The binder covers an exposed β-strand and the neighboring loops of a peptidase C51 domain-containing protein from Virgisporangium ochraceum. It is a 69-residue minibinder, and its third strand runs alongside that target strand, with its second helix nearby. Every structure and outcome here comes from prediction, and none has been measured.

Target sequence: MRSRIMRMARLLAVFSFSGVLVATACPQPAVADPYNCSCVTYARSKTGLLGGPPTAAGYTETAMNERGYVRVSPRPGTIMVWDRNRKGAGAAGHMAIVTGAAYNGQTRKWTIDVRHVNWNGNCGEHPLRFTGASGMADWGNLDGVNFYFRR

Starting binder sequence: MKLEKLLKEIKKIAEVLEEEFESDNVLVIVIKTDMMDDVKRLIEKFGADADIIYKGVGEPVNLFIWLEQ

Computed backbone of the complex, before any changes:
Amino acid sequence: MRSRIMRMARLLAVFSFSGVLVATACPQPAVADPYNCSCVTYARSKTGLLGGPPTAAGYTETAMNERGYVRVSPRPGTIMVWDRNRKGAGAAGHMAIVTGAAYNGQTRKWTIDVRHVNWNGNCGEHPLRFTGASGMADWGNLDGVNFYFRR
Amino acid sequence: MKLEKLLKEIKKIAEVLEEEFESDNVLVIVIKTDMMDDVKRLIEKFGADADIIYKGVGEPVNLFIWLEQ
């Protein structure tokens, strides 16, 4: 008398094999640095901001107004621009896309979340949270940074 | 901190769209105003334990006000 019940384990392994390998094998994008490590190029690609100024710090309120942007409160979806040598930015300033903004009335500190490239040598697109007080910046105020949105 | 006085002052400079206790200790108000800097100053002036949560441009803002037991 032959029994087939004991041999069904082979069929389960075949199904598991196919599902796992396909899901984990998705290729990564081939482009390693699509923004040429430029925070301005990144922000422009996400918003359509017109170019011209050679550095992020060159995107002054006047320059942004000429490009159809107005200065606003910190809010998700705004362009954040650092003045040169302020809030941890170097002589070229910095530029990022705001993804979150909060202010705590008891601690009197801002929390600003962004996505950007080229912060502390990280050329990859990445999120970062600016908050508190450190040797590089005090987030008890917004001195040295400005926020903009298209009119 | 006197909540009623704070809310009265906020209502002078902002439209309150919603006002609801999220819990026994937390009042959430949804406001719309062009004077958010003044709202921030009121929170500071009253020493309120409050979080201002900014939303997208043109959207209302959430205040989370923590109440003492």

Each variant is compared with the parent sequence, the best design up to that point. Substitutions are always in the binder, and the residues they contact belong to the target.

What do K40E, I53L and K55R do together? Helix residue K40 rests on target Y103 and W110, strand residue I53 grazes A101 and A102, and loop residue K55 makes a backbone hydrogen bond to R75. Predicted affinity decreases, and the binder has no reliable placement. The charge reversal at 40 is the sharpest chemical change, but its effect cannot be separated from the others.

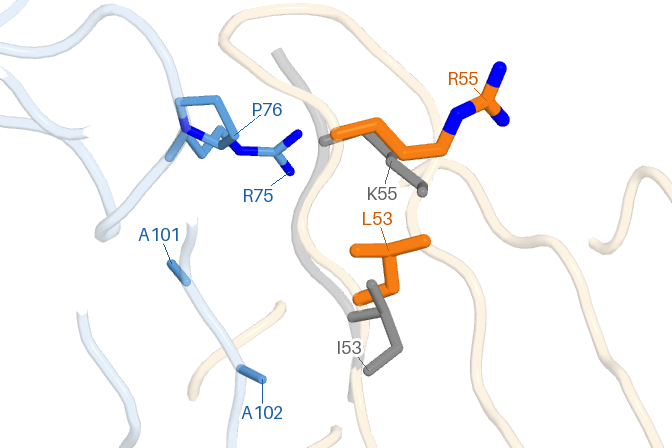
I53L and K55R overlaid on the parent pose near target R75, A101 and A102, with old side chains gray, new ones orange and target residues blue. Dashes in these pictures mark polar contacts in a single prediction; the text follows the consensus of the predictions, so the two can differ.

How about I31V with W66F, in the second and fourth strands, where neither residue keeps steady contact with the target? The variant scores below the parent sequence and docks uncertainly. Contacts do not explain this, though two smaller side chains might loosen the binder's own packing.

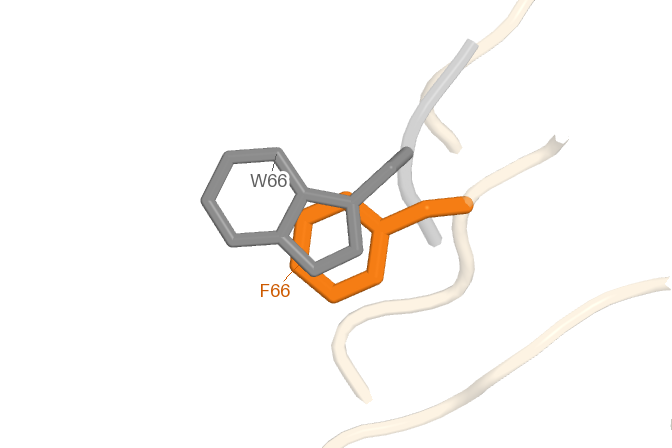
W66F overlaid on the parent pose, with no target residue close enough to show.

What follows from E44S, D51E and K55L? Helix residue E44 lies against target Y103 and hydrogen-bonds to it, with a backbone hydrogen bond to R108. Strand residue D51 hydrogen-bonds to N104, and K55 has its backbone link to R75. The set is expected to hurt, and no dependable complex emerges. Serine may be too short to cover Y103.

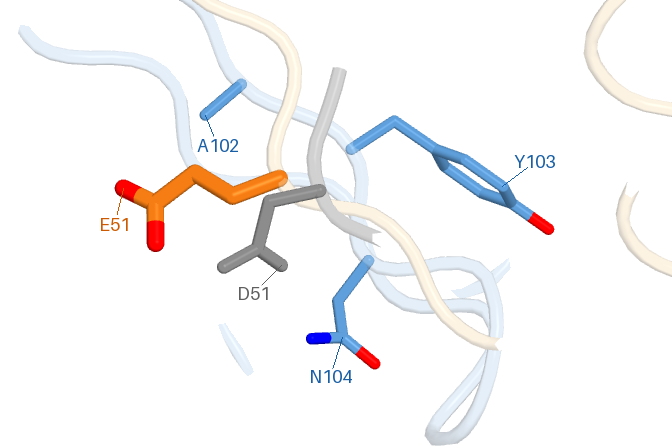
D51E overlaid on the parent pose beside target A102, Y103 and N104.

Does M35R matter, given that this second-helix methionine has no lasting target contact? Predicted affinity decreases and the binding mode becomes unclear. The interface offers no explanation, although a charge in place of a hydrophobic side chain could disturb the fold.

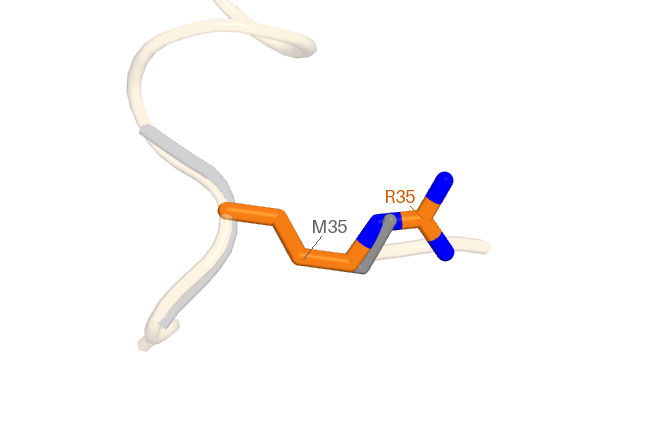
M35R overlaid on the parent pose, with no target residue in range.

How do K40H, D49I and Y54D fare? K40 touches target Y103 and W110, and strand residue D49 touches Q106. Loop residue Y54 pairs its backbone with A101 and lies against A101, A102 and W110. This variant scores below the parent sequence, without a trustworthy pose. Replacing a broad ring with a small acid plausibly costs packing.

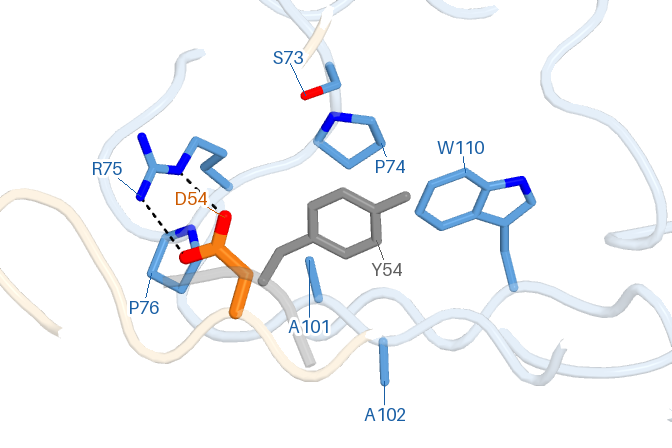
Y54D among target R75, P76, A101, A102 and W110.

What happens with D51E, Y54I and V57T? These alter the hydrogen bond to target N104, the ring against A101, A102 and W110, and a loop valine touching R75 and F149. They are expected to hurt, and the binder's position is left unresolved. Isoleucine lacks tyrosine's flat face and threonine is more polar than valine, so the loop may fit less well.

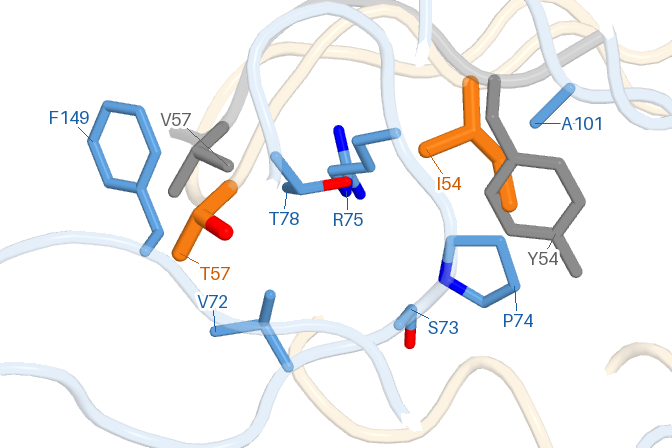
Y54I and V57T overlaid on the parent pose near target R75, A101 and F149.

What does E44R do alone, replacing the glutamate that contacts target Y103 and R108? Predicted affinity decreases, with no convincing docking. A positive charge close to R108 may be repelled.

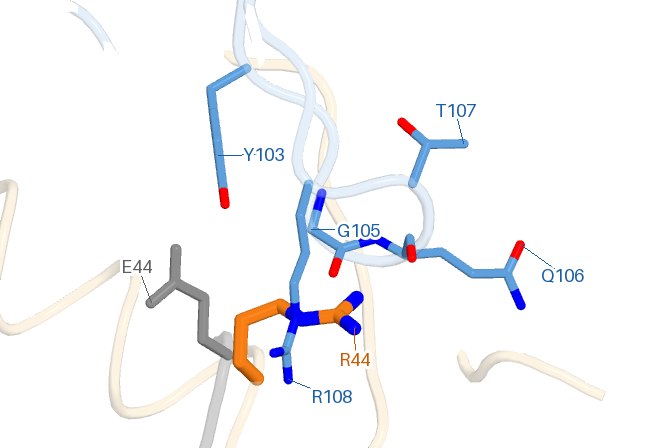
E44R overlaid on the parent pose near target Y103, Q106 and R108.

Where do K40R, D49E and Y54T lead? K40 meets target Y103 and W110, D49 meets Q106, and Y54 covers A101, A102 and W110. The result scores below the parent sequence and cannot be placed with confidence. The first two substitutions preserve charge, so the lost ring is a suspect, though an unproven one.

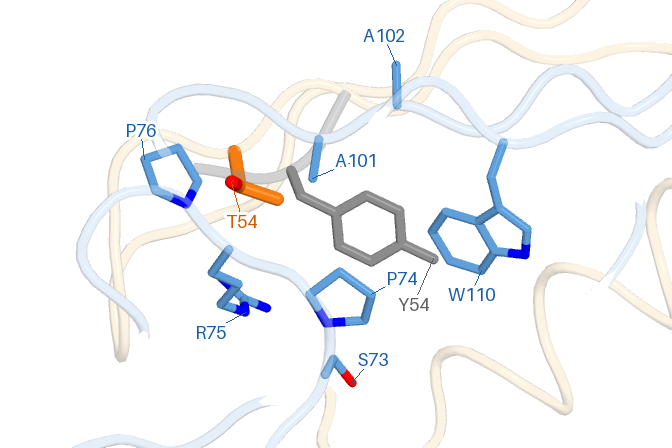
Y54T overlaid on the parent pose near target P76, A101, A102 and W110.

What of K40Q, E44D and D51R? Both helix residues touch target Y103, and D51 hydrogen-bonds to N104. The combination is expected to hurt, and its pose is uncertain. Shorter helix side chains may reach Y103 poorly, or the charge reversal at 51 may be responsible.

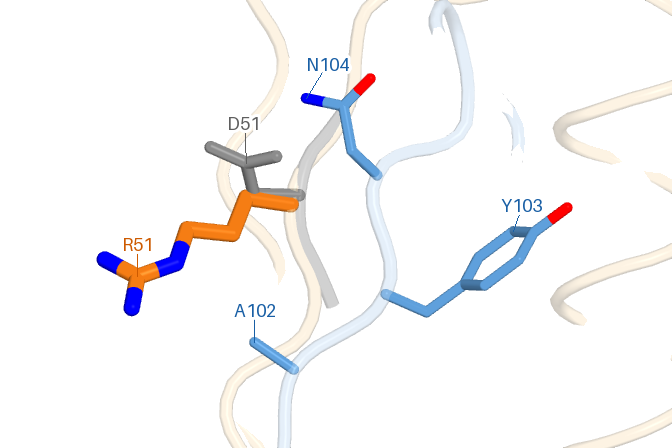
D51R overlaid on the parent pose beside target A102, Y103 and N104.

What comes of E44L, Y54F and K55Q? E44 contacts target Y103 and R108, Y54 lies on A101, A102 and W110, and K55 bonds through the backbone to R75. Predicted affinity increases greatly, and this variant becomes the parent sequence. L44 now leans on R108, while F54 and Q55 keep their predecessors' contacts. Leucine may suit the hydrocarbon stretch of the arginine, and phenylalanine preserves the ring, but no single substitution can take the credit.

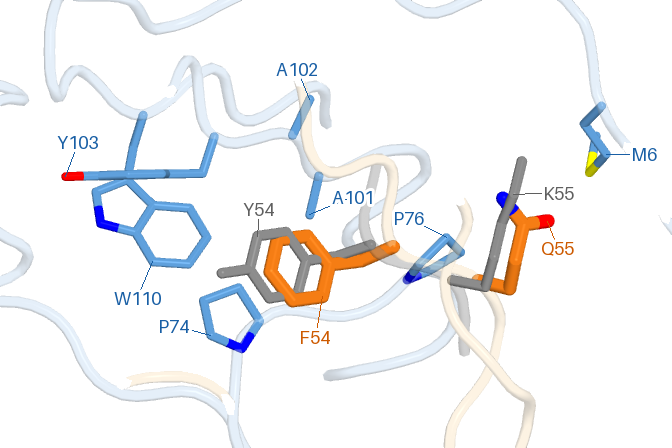
Y54F and K55Q near target P76, A101, A102 and W110, with the old binder overlaid on the new pose.

How does K40M change things, when K40 now rests on target Y103? It scores far above the parent sequence and is carried forward. M40 itself only brushes target M136, but the binder shifts. D49 gains a salt bridge to R108, D49 and W66 settle against G105, and L44 leaves R108. Removing the lysine's charge may permit a better seating, with the benefit arising largely at other positions.

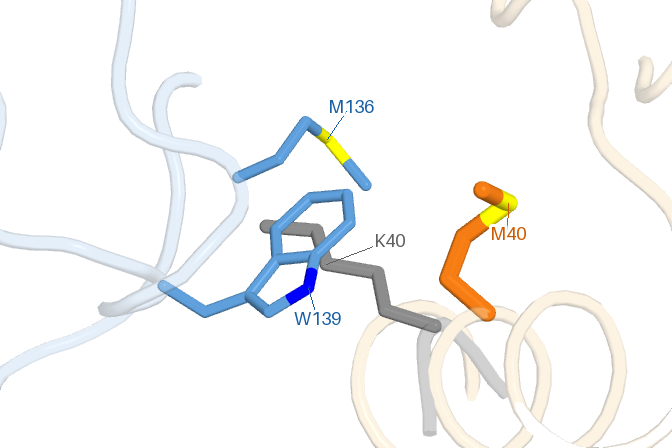
K40M near target M136 and W139, with the old binder overlaid on the new pose.

What is the effect of F54Y with W66F? F54 lies against target R75, A101 and W110, and W66 against G105 and Q106. The pair is expected to help and is kept in the parent sequence. The pose moves again: Y54 touches R75, P76 and A101 and pairs with the A101 backbone, while F66 retains G105 and Q106. Binder D37 and R41 reach target W139, with D37 also hydrogen-bonding to it, which may explain the gain. W66F appeared earlier in a losing variant, so its value may depend on the pose or the accompanying substitution.

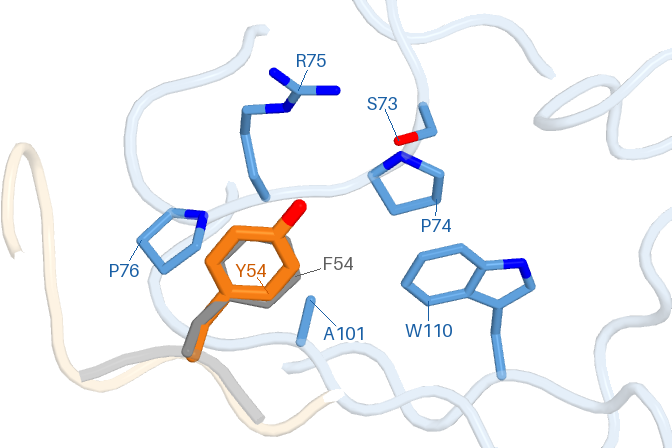
F54Y among target R75, P76, A101 and W110.

How does R41G fare, at a helix position that lies against target W139? Predicted affinity decreases. Glycine makes no steady contact, D37 loses W139, and D49 loses its hydrogen bond to Y103. New contacts with target I5 and M8 do not compensate. Glycine probably both uncovers the tryptophan and loosens the helix.

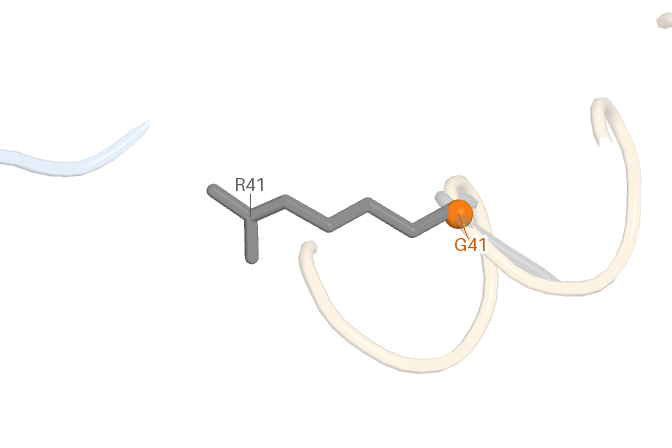
R41G with the old binder overlaid on the new pose and no target residue near enough to draw.

What about D49W? The aspartate hydrogen-bonds to target Y103, touches Y103 and G105, and forms a salt bridge with R108. The variant scores below the parent sequence. Tryptophan keeps only G105, and binder D37 and M40 come away from W139. A bulky neutral ring apparently cannot replace the acid's polar pairing.

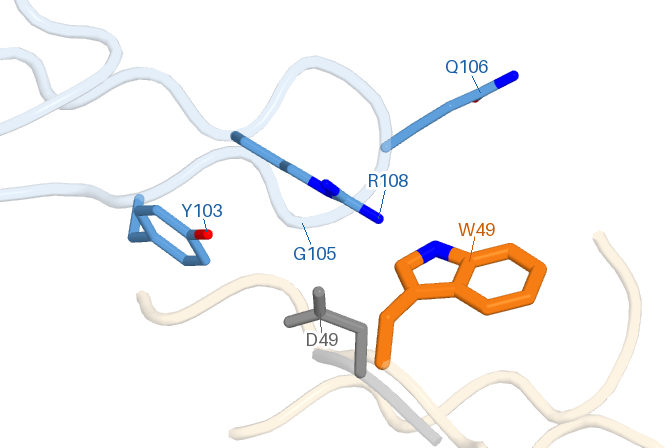
D49W beside target Y103, G105, Q106 and R108.

What does D37Y do? This helix aspartate hydrogen-bonds to the side chain and backbone of target S73 and to W139, nestles against both, and makes a salt bridge with R75. It is expected to hurt badly, leaving no credible pose. Tyrosine lacks the charge and is probably too large for this polar niche.

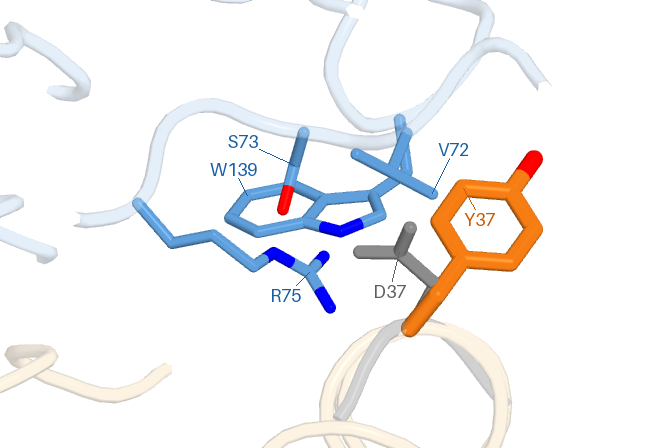
D37Y overlaid on the parent pose near target S73, R75 and W139.

How do R41Y and Y54L perform? R41 touches target W139, while Y54 contacts R75, P76 and A101. Predicted affinity decreases. Y41 finds no stable partner, and L54 keeps R75 and A101 but trades P76 for W110. The binder shifts, gaining contacts with Y103, W110 and R75, yet binder D37 loses its hydrogen bonds to S73 and T33 its backbone bond to R75. The helix's weakened hold may outweigh those gains.

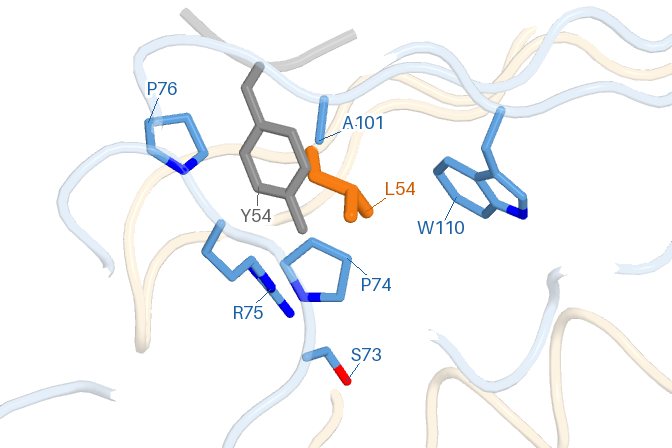
Y54L among target R75, P76, A101 and W110.

What results from I53F and F66Y? I53 skims target A101, and F66 rests on G105 and Q106. This variant scores far below the parent sequence. F53 touches A102 and Y66 adds hydrogen bonds to the G105 and Q106 backbone, but T33 loses R75 and D37 loses W139. The local additions seem to come at the helix's expense, though which substitution is responsible is unclear.

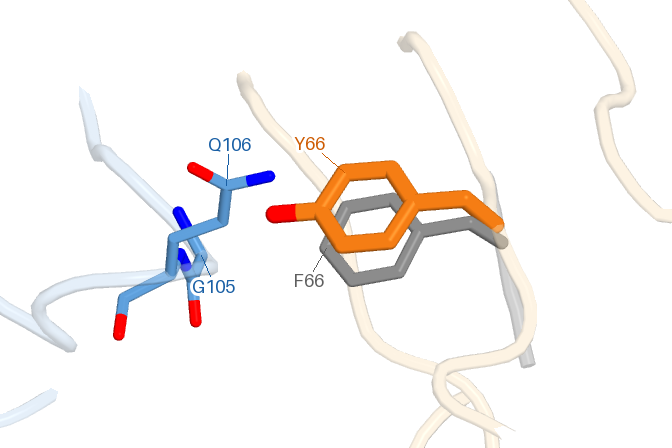
F66Y beside target G105 and Q106, with the old binder overlaid on the new pose.

What do D37R, A50L and E68V bring? D37 engages target S73, R75 and W139, strand residue A50 pairs its backbone with G105, and E68, near the binder's end, forms a salt bridge with R108. Predicted affinity decreases sharply, and no reliable arrangement is found. Removing two acids and placing a positive charge near R75 probably spoils the charge match.

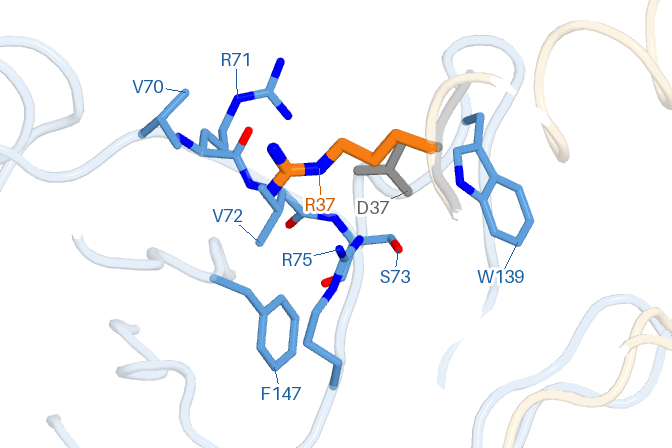
D37R overlaid on the parent pose near target S73, R75 and W139.

What happens when F66Q replaces the ring lying on target G105 and Q106? The substitution is expected to hurt. Glutamine only grazes Q106, the pose shifts, and the T33 link to R75 and the D37 contacts with W139 disappear. The ring may steady the whole binder by resting on this turn.

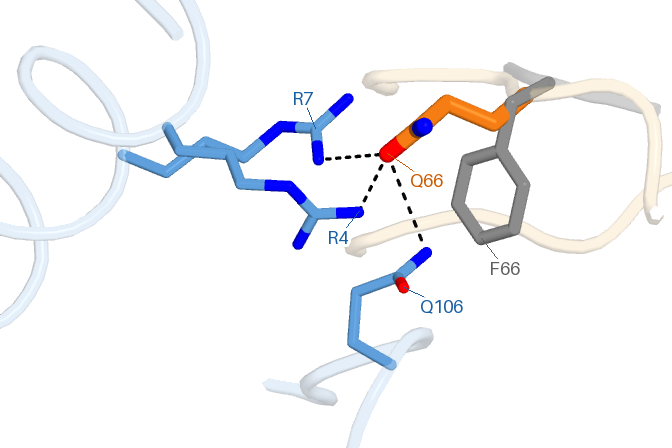
F66Q near target R4, R7 and Q106.

The best design overall is the variant made by F54Y and W66F, which differs from the start by K40M, E44L, K55Q and W66F. Its predicted affinity is far higher than the start's, and its interface is modelled with confidence.

Final binder sequence: MKLEKLLKEIKKIAEVLEEEFESDNVLVIVIKTDMMDDVMRLILKFGADADIIYQGVGEPVNLFIFLEQ

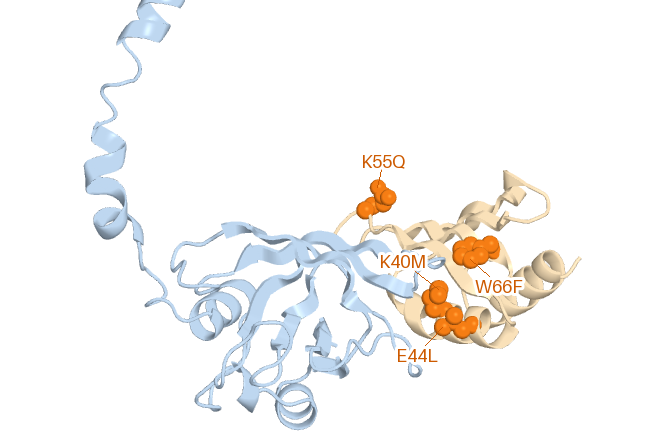
The final complex, with the target pale blue, the binder pale orange and the side chains that differ from the start as orange spheres.

The predictions favor a binder that pairs its backbone with the target's exposed strand and turn, through binder A50, I52 and Y54 against G105, Y103 and A101. Beside this, the helix covers target W139 with the hydrocarbon parts of M40, R41 and L44, helped by I52. Acids answer the target's arginines: D37 meets R75 while hydrogen-bonding to S73 and W139, and D49 and E68 meet R108. Phenylalanine suits position 66, over G105 and Q106. An aromatic ring also appears preferred at 54, near R75, P76 and A101, although that position was never changed alone.

The predictions argue against bulky neutral rings in place of D37 or D49, positive charges facing the target's arginines, glycine at 41 and glutamine at 66. They also disfavor gaining local contacts at the cost of the helix's hold on S73, R75 and W139.